Interviewer: What surface of the target does this antibody Fv cover?

Designer: A patch of helices and adjoining loops on a phage-associated protein of the BcepMu gp16 family, from Gammaproteobacteria. It mixes basic side chains with tyrosines, leucines and a few acids. All structures and binding outcomes here are computed predictions, not measurements.

Interviewer: The target sequence is: MNKRQIQARLIERGSNFRQFALGAGYEPRTVTQAVSRWAGKKELPRGRLTYKILRDLSVAIGGEVTPGILGNVE

The starting design is: VH: EVQLVQSGAEVKKPGESLKISCKGSGYTFTNYDIGWVRQMPGKGLEWMGIIYISTSFTRYSPSFQGQVTISADKSITTAYLQWSSLKASDTAMYYCAREPSRGETDGADLWGQGTLVTVSS VL: DIVMTQTPLSSPVTLGQPASISCRSSQSLVNGDGKNMLSWLQQRPGQPPRLLIYEASNRFSGVPDRFSGSGAGTDFTLKISRVEAEDVGVYYCMQNYEGYDTFGGGTKVEIK

Modelled complex:
Amino acid sequence: MNKRQIQARLIERGSNFRQFALGAGYEPRTVTQAVSRWAGKKELPRGRLTYKILRDLSVAIGGEVTPGILGNVE
Amino acid sequence: EVQLVQSGAEVKKPGESLKISCKGSGYTFTNYDIGWVRQMPGKGLEWMGIIYISTSFTRYSPSFQGQVTISADKSITTAYLQWSSLKASDTAMYYCAREPSRGETDGADLWGQGTLVTVSS
Amino acid sequence: DIVMTQTPLSSPVTLGQPASISCRSSQSLVNGDGKNMLSWLQQRPGQPPRLLIYEASNRFSGVPDRFSGSGAGTDFTLKISRVEAEDVGVYYCMQNYEGYDTFGGGTKVEIK
């Protein structure tokens, strides 16, 4: 899923990257940097904070930001 | 009442398989992740790996990749550590510890009592 | 792999005197939110470890205020202002920055 698709799903839910970040306890800039770097990638991030951001964002939008982030690897 | 209870001590022979357990109770299991820690006799702590409970995704430290299997069963709030073929060098105390899964970073705020595994011929 | 180096290996301390333990990481532990992802653990003889400090300086619930953590980036310190008999044990720093944790080698605190 690319950044525009993720943003659109957030807007559909009455949210945005900043509101998601603040509601989940993350810095808004860190969320947008994580999305810019990792959206649509086929590998998972090494850093724990980035992993948690992408996982929580995937839950919030009802779709995987990166394939496998929600544990559907089998 | 909030606790991690590990399975009892094990005495095994080299080549045998083993699966030890860590049961969480008194809290929402899926709000935390479970890590496994080895402590060899007289030695320090070694992080083996972690399972992210909500997603079932596992991450192992490099020295333990391919050496053990970490898993969980959410329906009984239990995490597992498993060997397919034990070695004498696996003789150690094994701890489980939980870490907050979301946003908060309290570190490993709850630990199991430990499971002593003795592997000898 | 992040390497955590603790000093000293052993810290014999007179009862009621301060103790200071250092931890150095091979890379910065500052995450994207500006938090220092460093924990301090205590392991008393014969017991499992317990959390003392998280995010470098935050005291965990129920931990006496004689324990304090400080530092940032790669250099961190745990201080015990007045060592009590119950403080005997091994202290570990632990990085929580990566997808798996890494421990320092431990510092044994004992009464001399």
């Amino acid at each position: 899923m690319n950044k525009r698709q993720i943003q659109a799903r957030l807007i559909e839910r009455g949210s945005n990257f900043r509101q998601f970040a603040l509601g989940a306890g993350y810095e808004p800039r860190t969320v947008t940097q994580a999305v810019s770097r990792w959206a649509g990638k086929k590998e998972l991030p090494r850093g724990r904070l980035t992993y948690k951001i992408l996982r929580d964002l995937s839950v919030a939008i009802g779709g995987e930001v990166t394939p496998g982030i929600l544990g559907n690897v089998e | 009442e909030v606790q991690l209870v590990q399975s009892g001590a094990e005495v095994k022979k080299p080549g045998e398989s083993l699966k030890i357990s860590c049961k969480g109770s008194g809290y929402t299991f899926t709000n935390y992740d479970i890590g496994w820690v080895r402590q060899m006799p007289g030695k320090g702590l070694e992080w083996m790996g972690i399972i992210y409970i909500s997603t079932s995704f596992t991450r192992y430290s490099p020295s333990f990749q391919g050496q053990v299997t970490i898993s969980a069963d959410k329906s009984i709030t239990t995490a597992y550590l498993q060997w397919s073929s034990l070695k004498a060098s696996d003789t150690a105390m094994y701890y489980c510890a939980r870490e907050p899964s979301r946003g908060e970073t309290d570190g490993a705020d709850l630990w199991g009592q430990g499971t002593l595994v003795t592997v000898s011929s | 792999d992040i390497v955590m180096t603790q000093t000293p290996l052993s810290s014999p301390v007179t009862l009621g005197q301060p103790a200071s333990i250092s931890c150095r990481s091979s890379q910065s532990l500052v995450n994207g939110d500006g938090k220092n992802m460093l924990s301090w653990l205590q392991q008393r003889p014969g017991q499992p470890p317990r959390l003392l400090i998280y995010e470098a300086s935050n005291r965990f619930s129920g931990v006496p205020d004689r324990f304090s953590g400080s530092g940032a980036g790669t250099d961190f310190t745990l201080k015990i202002s007045r060592v009590e008999a119950e403080d005997v044990g091994v202290y570990y720093c632990m990085q929580n920055y990566e997808g798996y944790d890494t421990f320092g080698g431990g510092t044994k605190v004992e009464i001399k």

Numbering is sequential along each chain. H: and L: mark the binder's heavy and light chains, and target residues have no prefix. What happens with H:S101->F, L:N96->T and L:Y97->L?

Designer: The variant is a poorer predicted binder. In the starting design, H:S101 in CDR-H3 hydrogen-bonds to K52 and R55, while in CDR-L3, L:Y97 pairs backbones with R48 and L:N96 grazes it. The variant has no reliable placement, so no single mutation can be blamed.

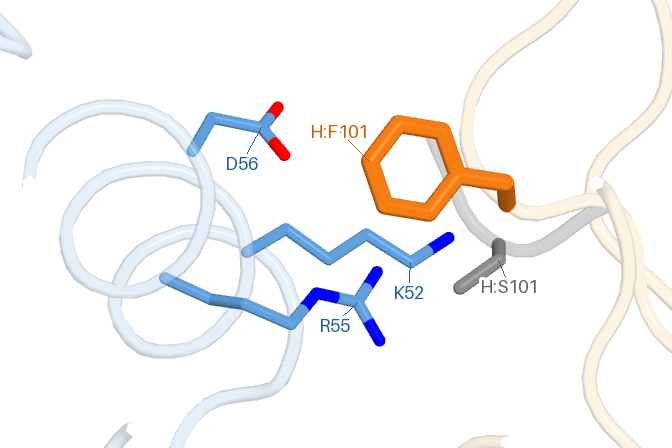
H:S101->F beside K52, R55 and D56, with the old side chain gray, the new one orange and target residues blue. Each close-up shows one of several predicted models, with close polar atoms joined by dashes; some don't hold up in repeat predictions, and the text doesn't count them.

Interviewer: What about H:D33->W with H:G103->M?

Designer: Computed binding goes down. H:D33 in CDR-H1 originally brushes K52 and R55, and H:G103 brushes Y26. Larger side chains may not fit, but the new arrangement is uncertain.

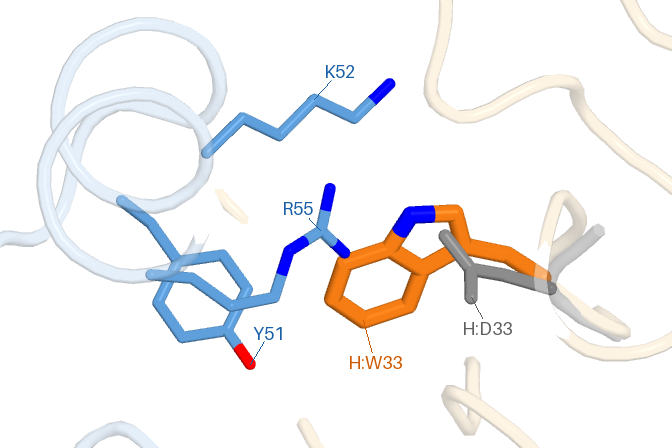
H:D33->W overlaid on the earlier complex, near Y51, K52 and R55.

Interviewer: And H:G103->D alone?

Designer: A predicted loss, again without a dependable structure. Glycine's faint contact with Y26 does not explain it.

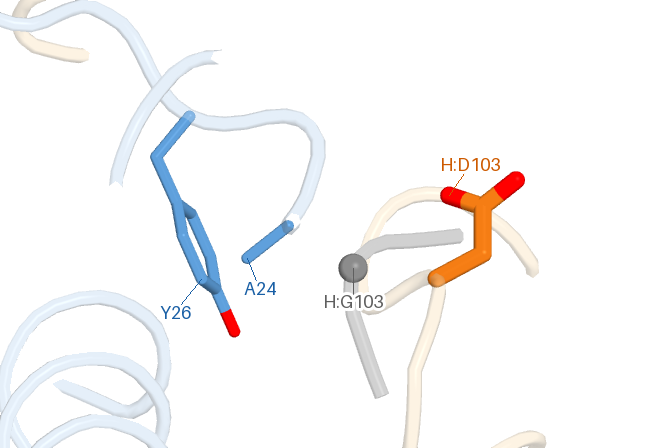
H:G103->D overlaid on the earlier complex, near A24 and Y26.

Interviewer: How does L:D101->Y fare?

Designer: The calculation disfavors it. This CDR-L3 aspartate forms a salt bridge with R48, which a neutral tyrosine cannot do. That suggests the charge matters, though the variant's contacts are unresolved.

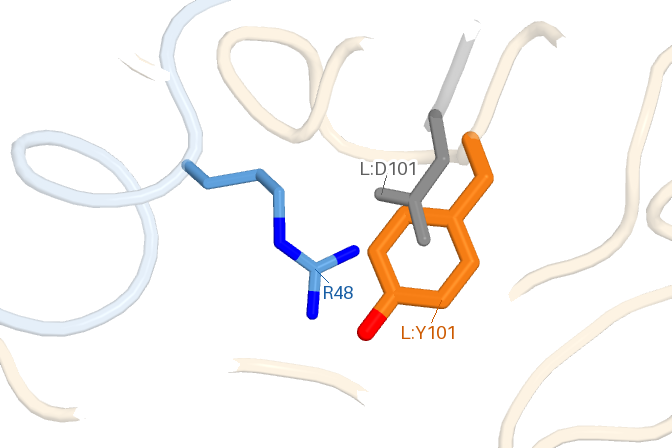
L:D101->Y beside R48.

Interviewer: What does H:F57->V do in CDR-H2?

Designer: Computed binding goes up, making this the current lead. Phenylalanine rests against L44 and Y51, whereas valine keeps only Y51, and L:D33 leaves L49. The ring seems unnecessary, but the contacts do not explain the gain.

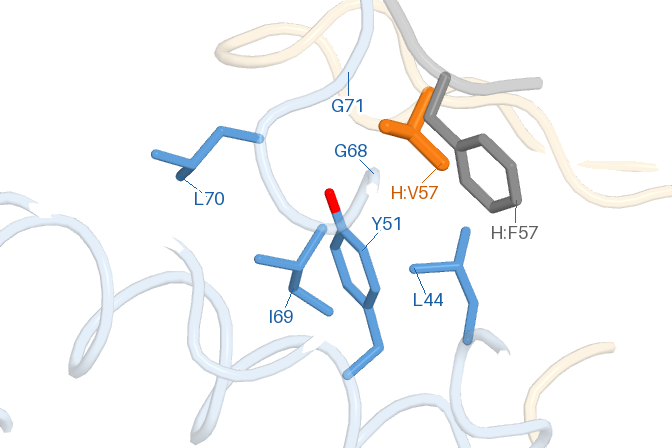
H:F57->V near L44, Y51 and the G68 to G71 loop.

Interviewer: And H:I50->V, H:S101->N and L:Y97->M?

Designer: That is a poorer predicted binder than the current lead. H:V50 loses a faint touch on R48, and H:N101 keeps the backbone hydrogen bond to R55 but lacks serine's side-chain bond. L:M97 pairs backbones with R48, apparently without compensating.

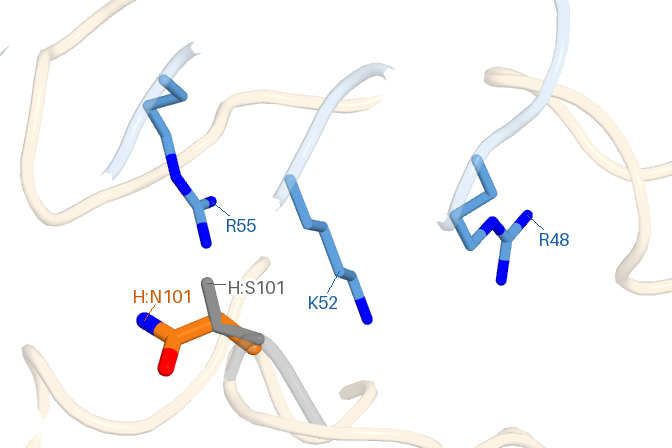
H:S101->N near R48, K52 and R55.

Interviewer: What about L:G32->L, L:Y97->V and L:G99->I?

Designer: A predicted gain, and all three carry forward. In CDR-L1, L:L32 leans on T30, replacing glycine's backbone hydrogen bond. L:V97 pairs backbones with R48, and L:I99 keeps its backbone bond to R46 while covering R46 and Y51. Salt bridges also appear from H:D33 to R55 and L:D1 to R46. Burying surface that glycines leave open plausibly helps, though no mutation is isolated.

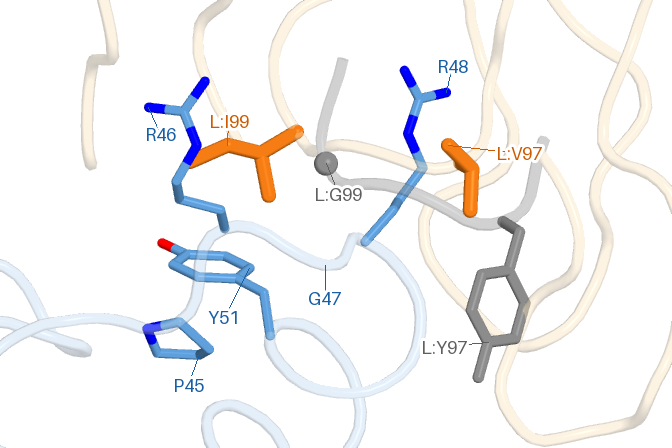
L:G99->I and L:Y97->V near P45, R46, R48 and Y51.

Interviewer: How do H:G103->P, L:L32->Y and L:D33->R compare?

Designer: Computed binding drops. Proline meets Y26 and L49, tyrosine moves from T30 to A34 and T50, and arginine lies against E27 and L49. Losing the hydrogen bond from L:D33 to T30 may outweigh the added packing.

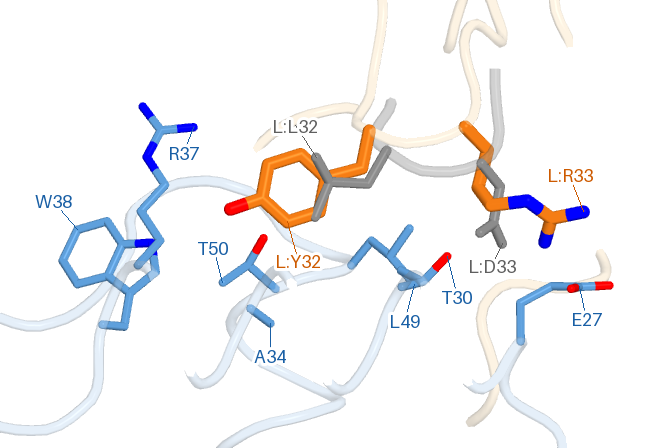
L:L32->Y and L:D33->R near E27, T30, A34, L49 and T50.

Interviewer: And H:Y52->E, H:R102->Y and L:D33->W?

Designer: A large predicted loss. The mutations remove the H:Y52 ring from Y51, the L:D33 hydrogen bond from T30, and an arginine near D56. The variant has no trustworthy placement to show what replaces them.

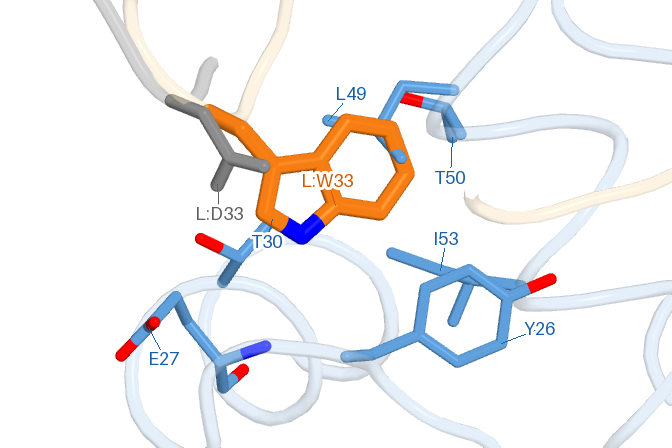
L:D33->W overlaid on the earlier complex, near Y26, E27, T30 and L49.

Interviewer: What about H:Y52->F, L:D33->L and L:E98->N?

Designer: This set is disfavored by the calculation. Phenylalanine still sits against Y51, but leucine cannot make aspartate's hydrogen bond to T30, and asparagine gives up a salt bridge with R46. Either polar loss could be responsible.

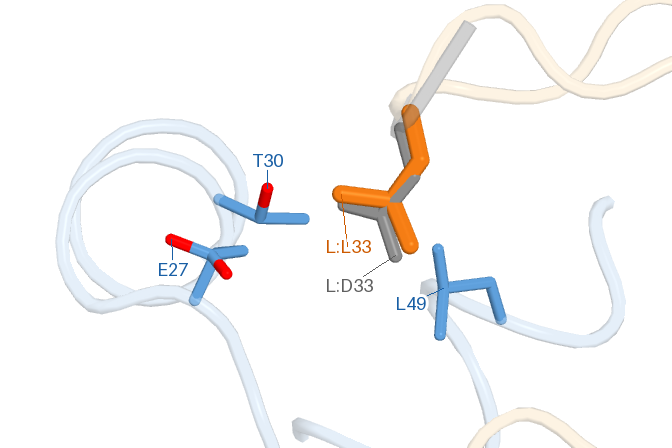
L:D33->L beside E27, T30 and L49.

Interviewer: And H:R59->S, H:R102->E and L:N96->Q?

Designer: Computed binding falls. Serine drops arginine's hydrogen bond to the G68 backbone, while L:Q96 stays marginal to R48. H:E102 puts a negative charge near D56, probably a repulsion, and the H:D33 and L:D1 salt bridges disappear.

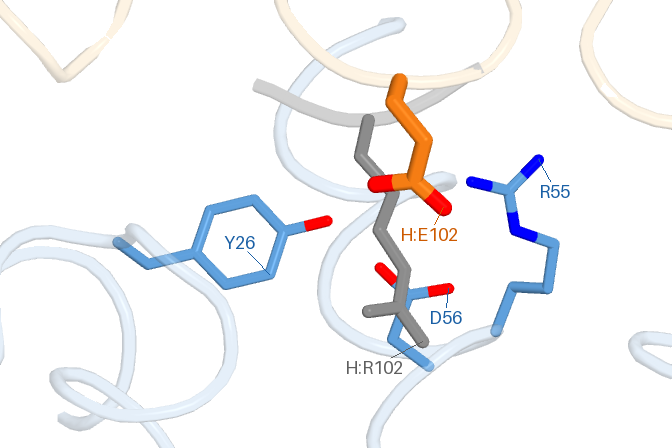
H:R102->E near Y26, R55 and D56.

Interviewer: How does H:D33->Q with L:V97->L do?

Designer: Predicted binding is about level, so the current lead stays. Glutamine loses the R55 salt bridge, and leucine preserves backbone pairing with R48. New contacts from H:T55 to Y51 and L70 may offset the lost bridge.

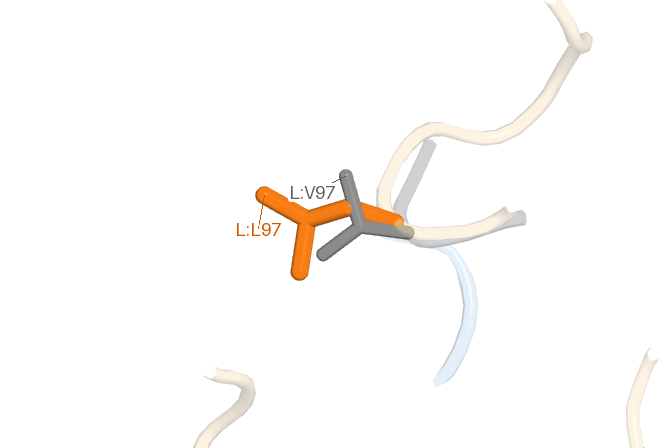
L:V97->L, with no target residue close enough to draw.

Interviewer: What about L:N96->T with L:Y100->P?

Designer: A large predicted gain, and this becomes the current lead. Both positions only skim R46 or R48, before and after, so their own contacts do not explain it. Elsewhere, H:E99 gains a salt bridge with K52, and H:R59 reaches L44 and the P45 backbone. Proline restricts the backbone, so the pair may shape CDR-L3 and reseat the binder, but their effects cannot be separated.

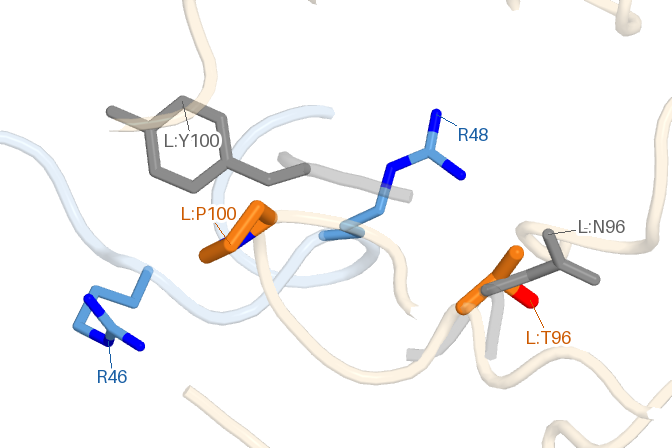
L:Y100->P and L:N96->T near R46 and R48.

Interviewer: And H:I50->E, H:R59->G and L:L32->F?

Designer: That is a far poorer predicted binder. Glutamate gains a salt bridge with R48, and phenylalanine extends from T30 to Q33. However, glycine surrenders arginine's hold on L44, P45 and Y51, and H:E99 loses K52. The new contacts seem too little to compensate.

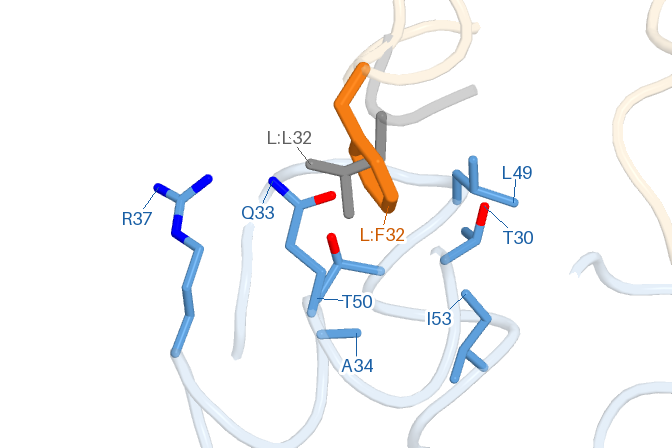
L:L32->F near T30, Q33, A34 and L49.

Interviewer: What does H:E99->Y do alone?

Designer: Computed binding goes down. Glutamate bridges both R48 and K52, while tyrosine merely lies against R48, and H:T105 loses touch with both. This basic site appears to prefer an acid to a ring.

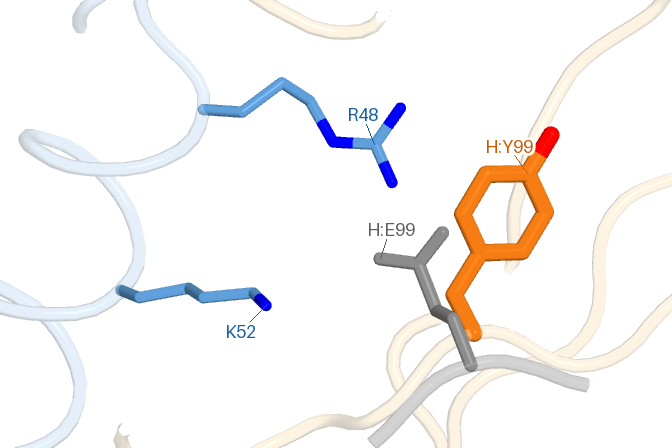
H:E99->Y beside R48 and K52.

Interviewer: And H:Y52->K?

Designer: The prediction is essentially unchanged, and tyrosine stays. Lysine leaves Y51 for a salt bridge with D56 but sits against the like-charged R55, and H:R102 loses its own D56 bridge. These effects may cancel.

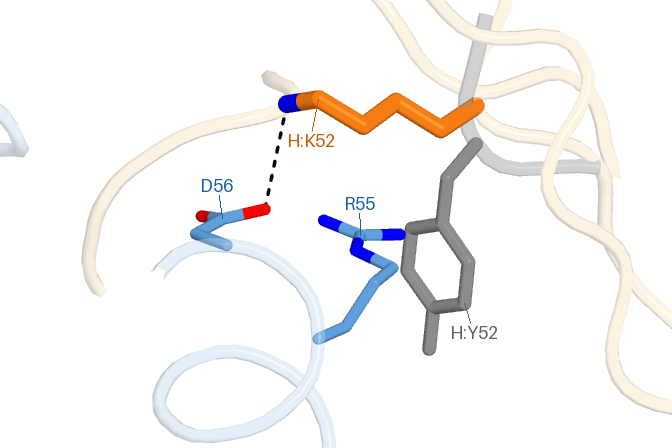
H:Y52->K near R55 and D56, with the old binder overlaid on the new complex.

Interviewer: How about H:Y52->V with L:V97->W?

Designer: The calculation strongly disfavors the pair. Valine still touches Y51, and tryptophan keeps the backbone bond to R48, but H:E99 and H:T105 lose K52. The cost may be indirect, perhaps from tryptophan's bulk shifting neighboring loops.

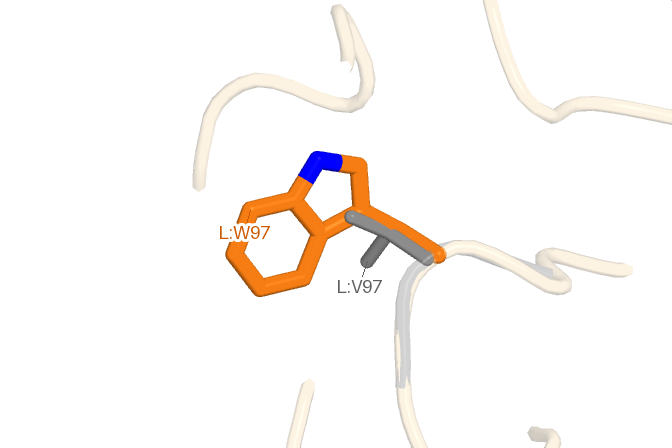
L:V97->W, with no target residue close enough to draw.

Interviewer: And L:L32->F with L:I99->M?

Designer: Computed binding falls sharply. Phenylalanine spreads from T30 across Q33, A34, L49 and T50, while methionine keeps backbone pairing with R46 but loses the packing there. H:E99 and H:T105 again part from K52, so the broader contact may come at the expense of CDR-H3.

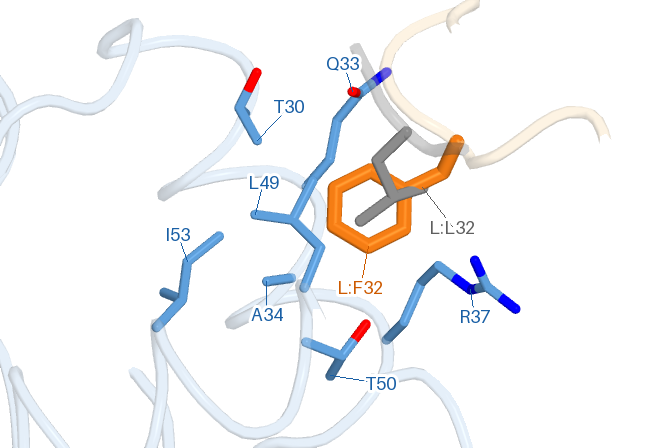
L:L32->F among T30, Q33, A34, L49 and T50.

Interviewer: Which design ranks highest overall?

Designer: The one carrying H:F57->V, L:G32->L, L:N96->T, L:Y97->V, L:G99->I and L:Y100->P. It is a far better predicted binder than the start, with a confidently modelled interface.

Its sequence is: VH: EVQLVQSGAEVKKPGESLKISCKGSGYTFTNYDIGWVRQMPGKGLEWMGIIYISTSVTRYSPSFQGQVTISADKSITTAYLQWSSLKASDTAMYYCAREPSRGETDGADLWGQGTLVTVSS VL: DIVMTQTPLSSPVTLGQPASISCRSSQSLVNLDGKNMLSWLQQRPGQPPRLLIYEASNRFSGVPDRFSGSGAGTDFTLKISRVEAEDVGVYYCMQTVEIPDTFGGGTKVEIK

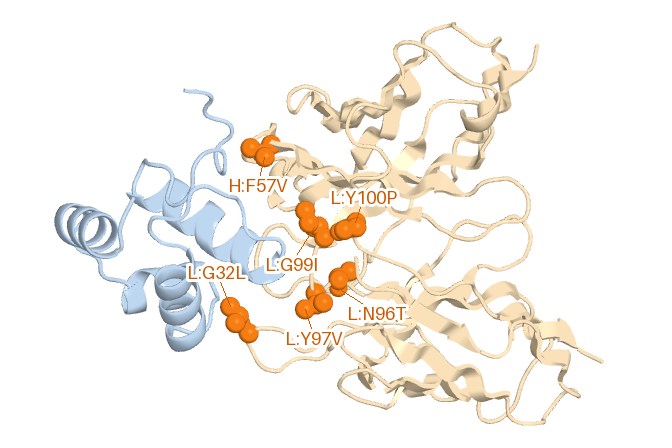
The whole final complex, with the target pale blue, the binder pale orange and side chains that differ from the start as orange spheres.

Interviewer: So what does this target want from a binder?

Designer: The predictions favor acids facing its basic cluster: H:E99 at R48 and K52, L:D101 at R48, and L:E98 at R46. They favor CDR-L3 pairing backbones with R46 and R48 through the aliphatic L:I99 and L:V97, supported by L:T96 and L:P100 together. Around that core, the preferred design has L:L32 and a hydrogen-bonding L:D33 at T30, H:S101 at R55, H:R59 along L44 and P45, and a compact valine at H:57. H:Y52 and H:D33 look more negotiable.

The calculations disfavor replacing H:E99 or L:D101 with tyrosine, or H:G103 with aspartate. Aromatics at L:32, tryptophan at L:97 and an acid near D56 also look best avoided, though that evidence comes from combined mutations. Extra contact is not predicted to pay when it costs the salt bridge to K52.